Designing a minibinder for 7-cyano-7-deazaguanine synthase

The target is a 7-cyano-7-deazaguanine synthase from an unclassified Caudoviricetes phage. The site spans several helices and neighbouring loops, mixing nonpolar and charged side chains.

Target sequence: MSKALVLLSGGMDSCTCAAIAKENHDEVHALNVFYGQRHAVEIESAKQITKALELDSYTELDLSDTFKNFKSALVLNAGIEVDDNQDKNSVGATYVPARNSILLSAAAGFADSKGYDVVYYGAHAEDHNSYPDCRPEYFYAMKEALRLGTDRGVVIEAPFIELHKSDIAKIGTELNVPFGLTHSCYRGERPACGTCPTCVVRLEAFKEAGLVDPLNYATDLNA

Starting binder, with three helices: MSPRDRARIEAALRYMLTFGVDEEILRERLRDLYEDAVRGNKAARAILEALRRRGEEYEREQQ

Structure prediction before any mutation:
Amino acid sequence: MSKALVLLSGGMDSCTCAAIAKENHDEVHALNVFYGQRHAVEIESAKQITKALELDSYTELDLSDTFKNFKSALVLNAGIEVDDNQDKNSVGATYVPARNSILLSAAAGFADSKGYDVVYYGAHAEDHNSYPDCRPEYFYAMKEALRLGTDRGVVIEAPFIELHKSDIAKIGTELNVPFGLTHSCYRGERPACGTCPTCVVRLEAFKEAGLVDPLNYATDLNA
Amino acid sequence: MSPRDRARIEAALRYMLTFGVDEEILRERLRDLYEDAVRGNKAARAILEALRRRGEEYEREQQ
């Protein structure tokens, strides 16, 4: 009987990963990894999703001390401002050096120590060109490294690696993912603002999928 | 699943070769998805349908 761990951040991608893991495994555990300051709404979303999907446990792992000295605009405690030149395609898409390498290694180590066999991670195609640690060749290299580098041979799975966010919306809808419980708003607002780039990308994904996003938004999005 | 649908799914995965992914890795991924779908796994069926749609899109772009 295999046991799975899902990197669960409260967003639509990770929530859909959790639903897939529930389909594939009898036992599914959630790990929420922090690499900086977190909005309370994100933490609450992850907890609500854990309950709604009846996941077997929920653990928070705070790695913020690891990242606090990294030179990154996401380290807002250092007073570094985000460059406006990055706004068009990726508000909040600030590069954090080796973020996914650190997150996946921590998750694999946690899984190894708990007797879990598989780690689910929500990487997808739209991130491939943004950062080195979002690329498919990086993922498969990391998958092999962590299989070899853990006593249990922990397997990393990325179900959406070649898919788009609109595909995730369709898959999640077919699996009855509670998208209304998920959070994507960069500003950490509930209702979600509907105007930041992360809200816009999500809304566009649901529109492309021919679906209505059940999340409450502060703005009228029916135009 | 029809031979045309299988070809579309393969085409969608072969796009990944442009990112340096080994063909054997893609073949193994496809095999696992097909095996799970035959056993009634809803997630595997949904993923295969998404790949089919991507392959269909690639056909239109090449015309």

All structures and binding outcomes here are computed, not measured. Each mutant is made from, and compared with, the baseline: the best design so far.

1. Problem: Is predicted binding increased, decreased or unchanged by F19Y/N41A/K42R/A46P?

Solution: Decreased sharply, with no reliable binding pose. In the baseline, binder Phe19 rests on target His128 and Pro136, Asn41 hydrogen-bonds to target Asn24, Lys42 meets target Glu23 and Leu175, and Ala46 touches target Ile171. Proline may distort the binder's third helix, though no mutation is isolated.

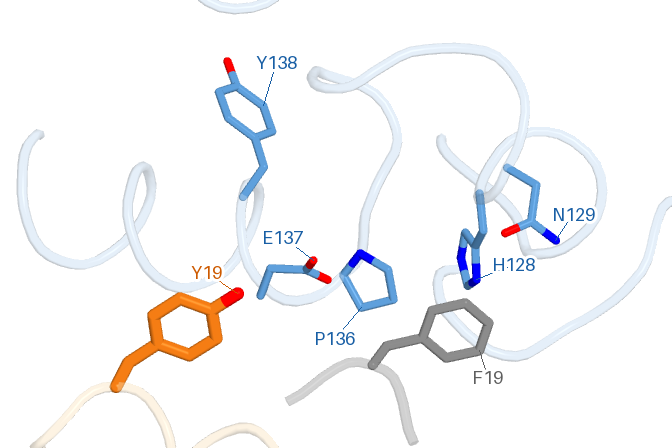
F19Y overlaid on the baseline pose near target His128 and Pro136, with the old side chain gray, the new orange and target residues blue. Here and below, any dashes link polar atoms that lie close in one sampled model; a bond that most other predictions lack is treated as absent in the text.

2. Problem: Should we expect L17I/D22S/R29A/K42R to boost binding?

Solution: No, expect a steep decline. Binder Arg29, in the second helix, forms a salt bridge with target Glu162 and a hydrogen bond to the target's Pro159 backbone. Alanine loses both, the likeliest cause. Binder Arg42 gains a salt bridge with target Glu23, while positions 17 and 22 make no lasting contact.

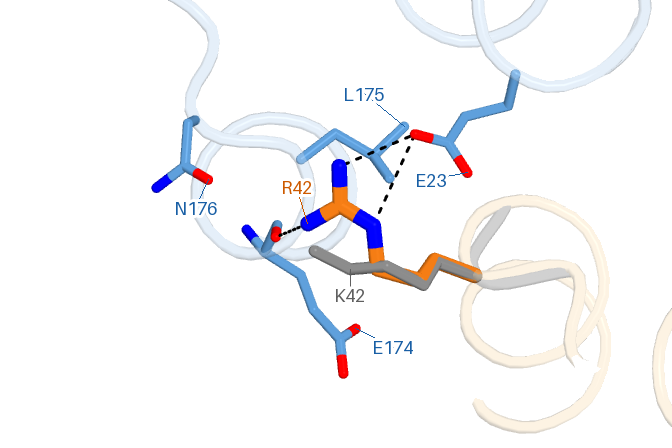
K42R beside target Glu23, Glu174 and Leu175.

3. Problem: Is the predicted effect of M16S/F19R/K42N/A50Y on affinity positive, negative or null?

Solution: Strongly negative, and the pose becomes uncertain. Binder Met16 and Phe19, in the first helix, both lie against target Pro136, which polar replacements may suit poorly. Tyrosine may also crowd target Leu163 and Asp167, where binder Ala50 fits. These effects cannot be separated from each other or from K42N.

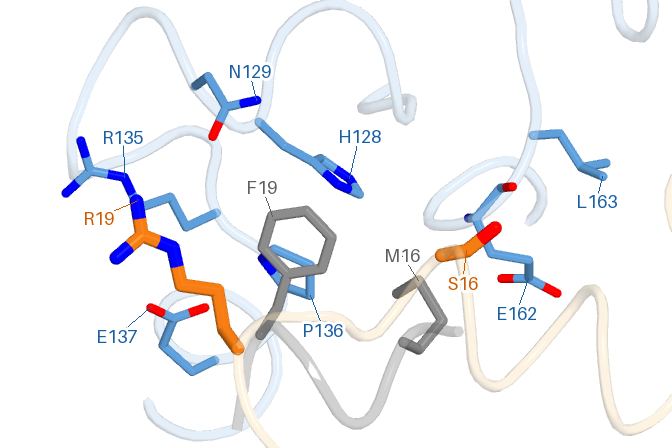
M16S/F19R overlaid on the baseline pose near target His128, Pro136 and Glu162.

4. Problem: Would I47V tighten or loosen the modelled grip?

Solution: Loosen it. Both side chains, on the binder's third helix, only graze target Ile20, Pro159, Leu163 and Ile171. The contacts show no difference, but the smaller valine probably fills this nonpolar hollow less well.

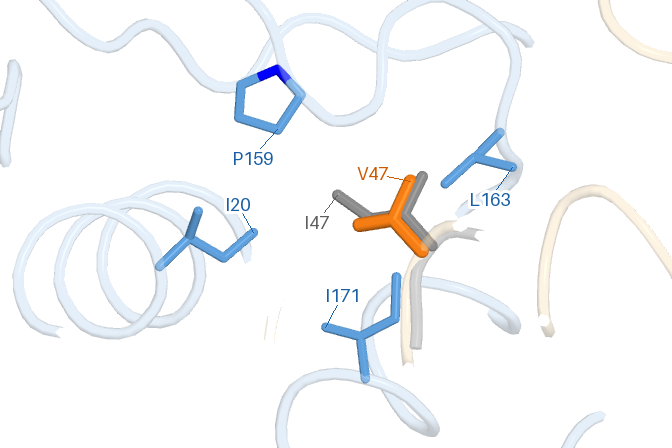
I47V among target Ile20, Pro159, Leu163 and Ile171.

5. Problem: Is P3E/K42R predicted to mature affinity?

Solution: No, affinity stays about flat. Binder position 3 is off the interface. Arg42 keeps lysine's packing on target Glu23 and Leu175, and trades a backbone hydrogen bond for a salt bridge to Glu23 and a hydrogen bond to the target's Glu174 backbone. Competition from water may limit their value.

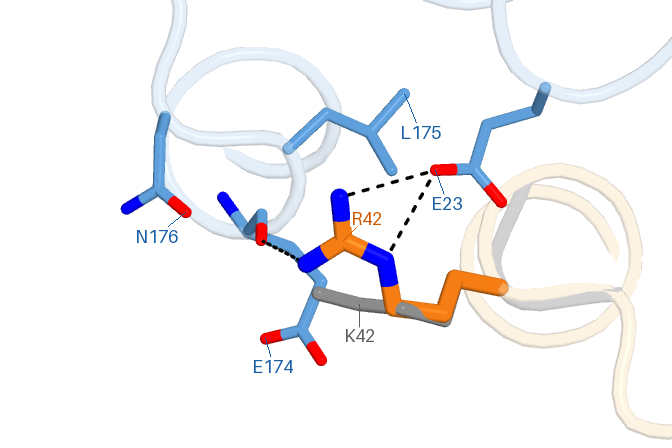
K42R with target Glu23, Glu174 and Leu175.

6. Problem: Does L51M leave predicted binding increased, decreased or unchanged?

Solution: Essentially unchanged. Binder Leu51, in the third helix, lies against target Glu162 and Leu163, whereas methionine keeps only Glu162. A similarly sized nonpolar side chain seems an adequate substitute.

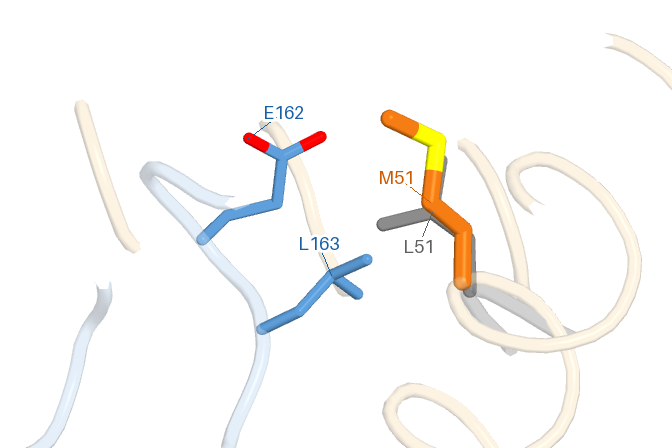
L51M beside target Glu162 and Leu163.

7. Problem: Should we expect a binding boost from P3E/D36A/V38A/K42R?

Solution: Yes, a boost is likely, and this becomes the baseline. Binder Arg42 makes the same contacts as in mutant 5, so the difference is D36A/V38A. Neither position holds the target, so contacts do not explain the gain. Alanine may stabilize the binder's second helix.

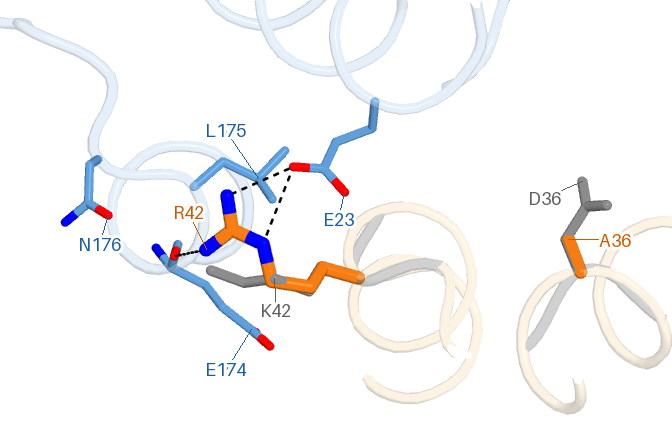
K42R and D36A, with target Glu23, Glu174 and Leu175.

8. Problem: Is the computed effect of R29T/I47W on affinity positive, negative or null?

Solution: Strongly negative, leaving no dependable pose. Threonine is uncharged and probably too short to replace binder Arg29's links to target Pro159 and Glu162. Tryptophan may also overfill the hollow around binder Ile47. Either could be responsible.

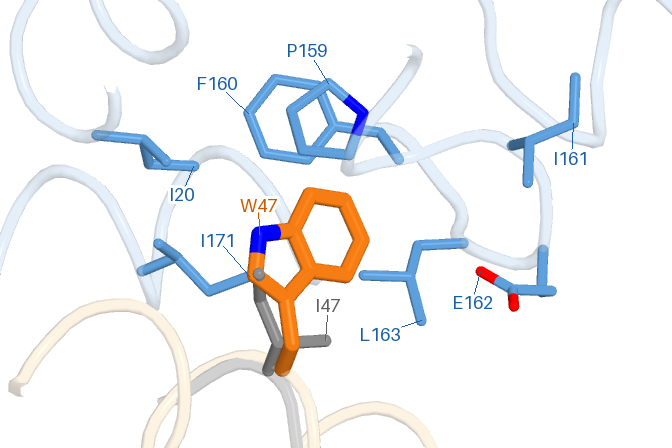
I47W overlaid on the baseline pose near target Ile20, Pro159, Leu163 and Ile171.

9. Problem: Would A46V/R54G tighten or loosen the predicted grip?

Solution: Loosen it greatly. Binder Arg54 hydrogen-bonds to target His164 and forms salt bridges with target Asp167 and Glu208. Glycine loses all this and may weaken the third helix. Binder Val46 keeps target Ile171 and reaches Glu174, but its bulk could also contribute, since binder Arg42 stops packing on target Glu23.

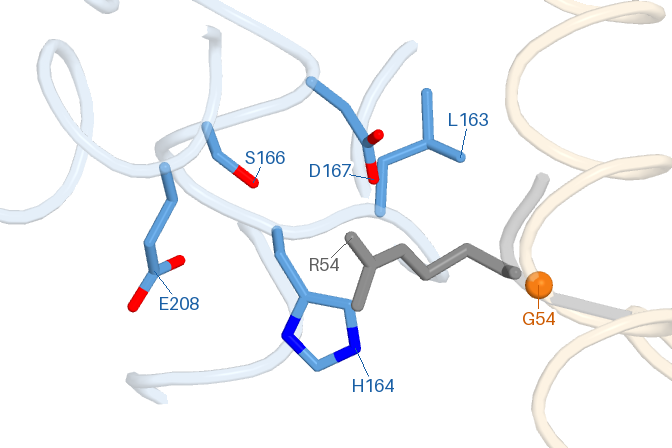
R54G near target His164, Asp167 and Glu208.

10. Problem: Would F19H/R54Y count as affinity-maturing in the prediction?

Solution: No, it erodes affinity. Binder His19 gives up phenylalanine's packing on target His128 and Pro136 and merely brushes Glu137. Binder Tyr54 loses the salt bridges but hydrogen-bonds to target His164 and Asp167. Added polarity at position 19 may be the larger cost, though neither mutation is tested alone.

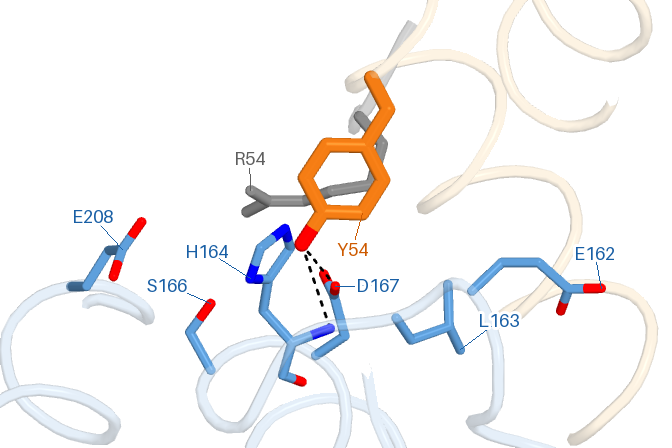
R54Y among target Leu163, His164 and Asp167.

11. Problem: With R42I/R53L, is modelled binding increased, decreased or unchanged?

Solution: About unchanged. Binder Ile42 loses the salt bridge but still lies against target Glu23 and Leu175, so packing may matter more than charge here. Binder Leu53 gives up a salt bridge to target Asp167 but also removes a positive charge beside target Lys170, effects that may cancel.

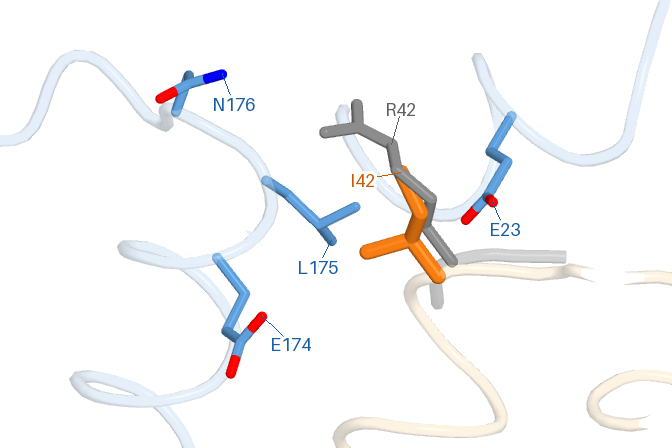
R42I beside target Glu23, Glu174 and Leu175.

12. Problem: Should we expect R54H to boost binding?

Solution: No, expect little change. Binder His54 lacks arginine's salt bridges, yet touches target His164 and hydrogen-bonds to target Asp167. A hydrogen-bond donor with some bulk appears sufficient, which also points toward F19H as the cost in mutant 10.

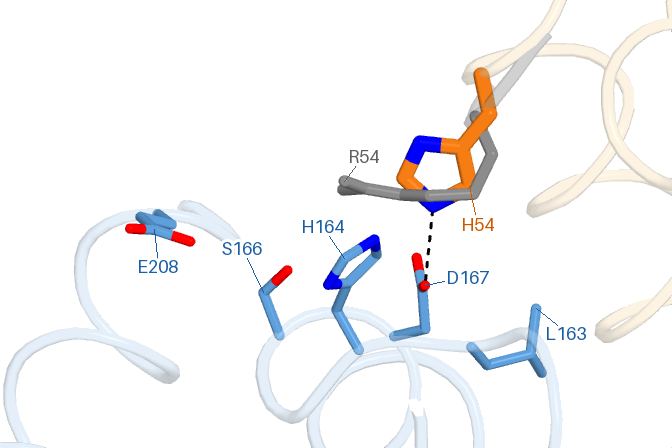
R54H near target His164 and Asp167.

13. Problem: Is the predicted effect of E28R/L51F on affinity positive, negative or null?

Solution: Positive, making this the baseline. Binder Phe51 keeps leucine's partners, target Glu162 and Leu163, and its ring may cover them more fully. Binder Arg28 makes no lasting contact but could complement the acidic site from afar, so credit is unresolved. Elsewhere, binder Leu26 reaches target Tyr140, while binder Leu13 and Met16 lose contacts.

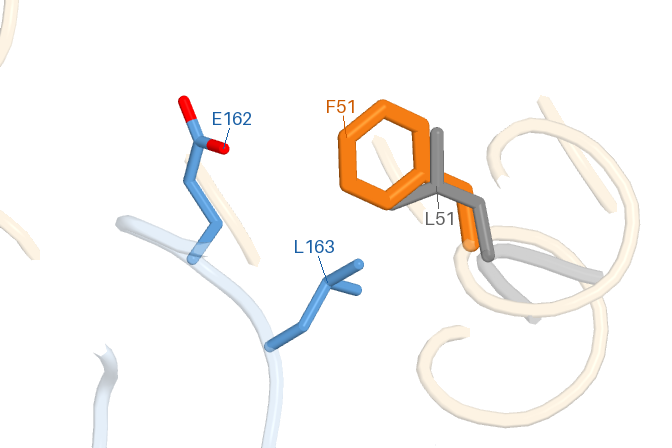
L51F against target Glu162 and Leu163.

14. Problem: Would F19I/I25V/L26F/R45H tighten or loosen the computed grip?

Solution: Neither, likely. Binder Ile19 only skims target Pro136, Val25 retains target Tyr140, Phe26 loses it, and His45 drops a salt bridge to target Glu174. The contacts do not explain why these losses are tolerated. Position 19 may need nonpolar character more than a ring.

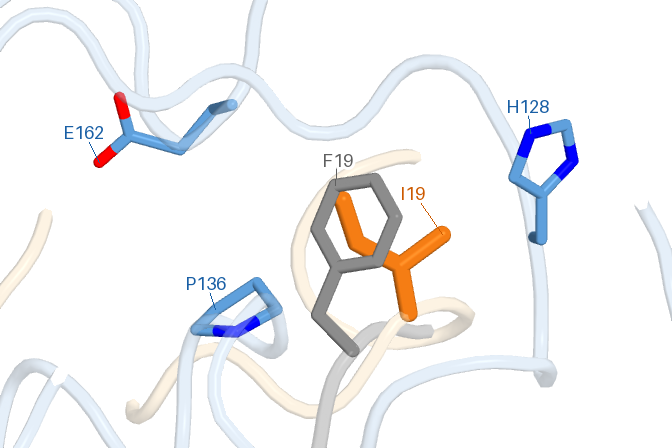
F19I near target His128, Pro136 and Glu162.

15. Problem: Is R52M expected to mature affinity?

Solution: Yes, it matures predicted affinity and becomes the baseline. Neither side chain at binder position 52 holds the target, so the effect is presumably indirect, perhaps a reseating of the third helix. Binder Ile47 now packs on target Ile20 and Arg54 hydrogen-bonds to target Ser166, while binder Arg53 loses its bridge to target Asp167.

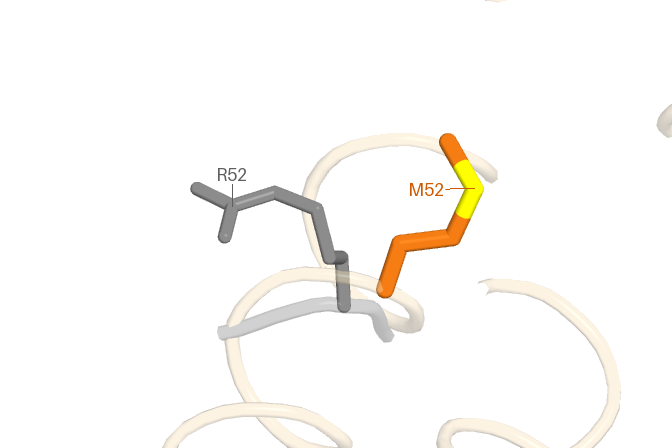
R52M, with no target residue close enough to draw.

The best design is mutant 15, carrying P3E/E28R/D36A/V38A/K42R/L51F/R52M. It has a confidently modelled interface and is predicted to bind far better than the start.

Final sequence: MSERDRARIEAALRYMLTFGVDEEILRRRLRDLYEAAARGNRAARAILEAFMRRGEEYEREQQ

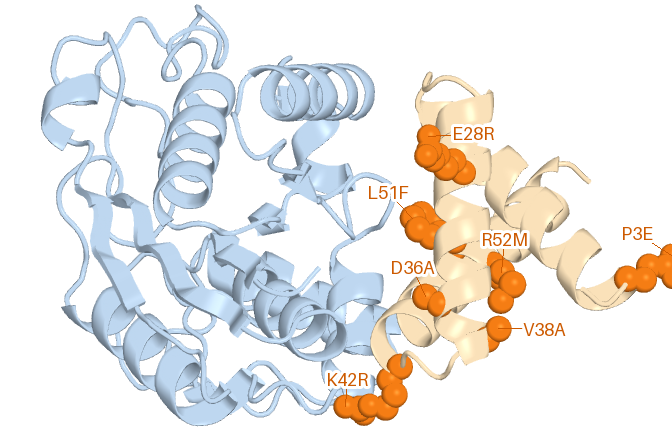
The final complex, target pale blue and binder pale orange, with side chains that differ from the start as orange spheres.

For this target, the predictions favor a closely fitting third helix. It carries alanines at binder positions 43, 46 and 50, Ile47 facing target Ile20, and a large nonpolar residue at 51, phenylalanine in the best design, over target Glu162 and Leu163. Nonpolar binder residues at 19, 21 and 25 cover the patch around target Pro136 and Tyr140.

The favored polar anchors are binder Arg29, for target Pro159 and Glu162, and arginine or histidine at 54, for target His164 and Asp167. Position 42 accepts lysine, arginine or isoleucine. Away from the interface, Met52 and the Ala36/Ala38 pair are favored.

Avoid shrinking Ile47. On the weaker evidence of combined mutations, also avoid losing Arg29, polar residues at 19, proline at 46, large rings at 47 or 50, and glycine at 54.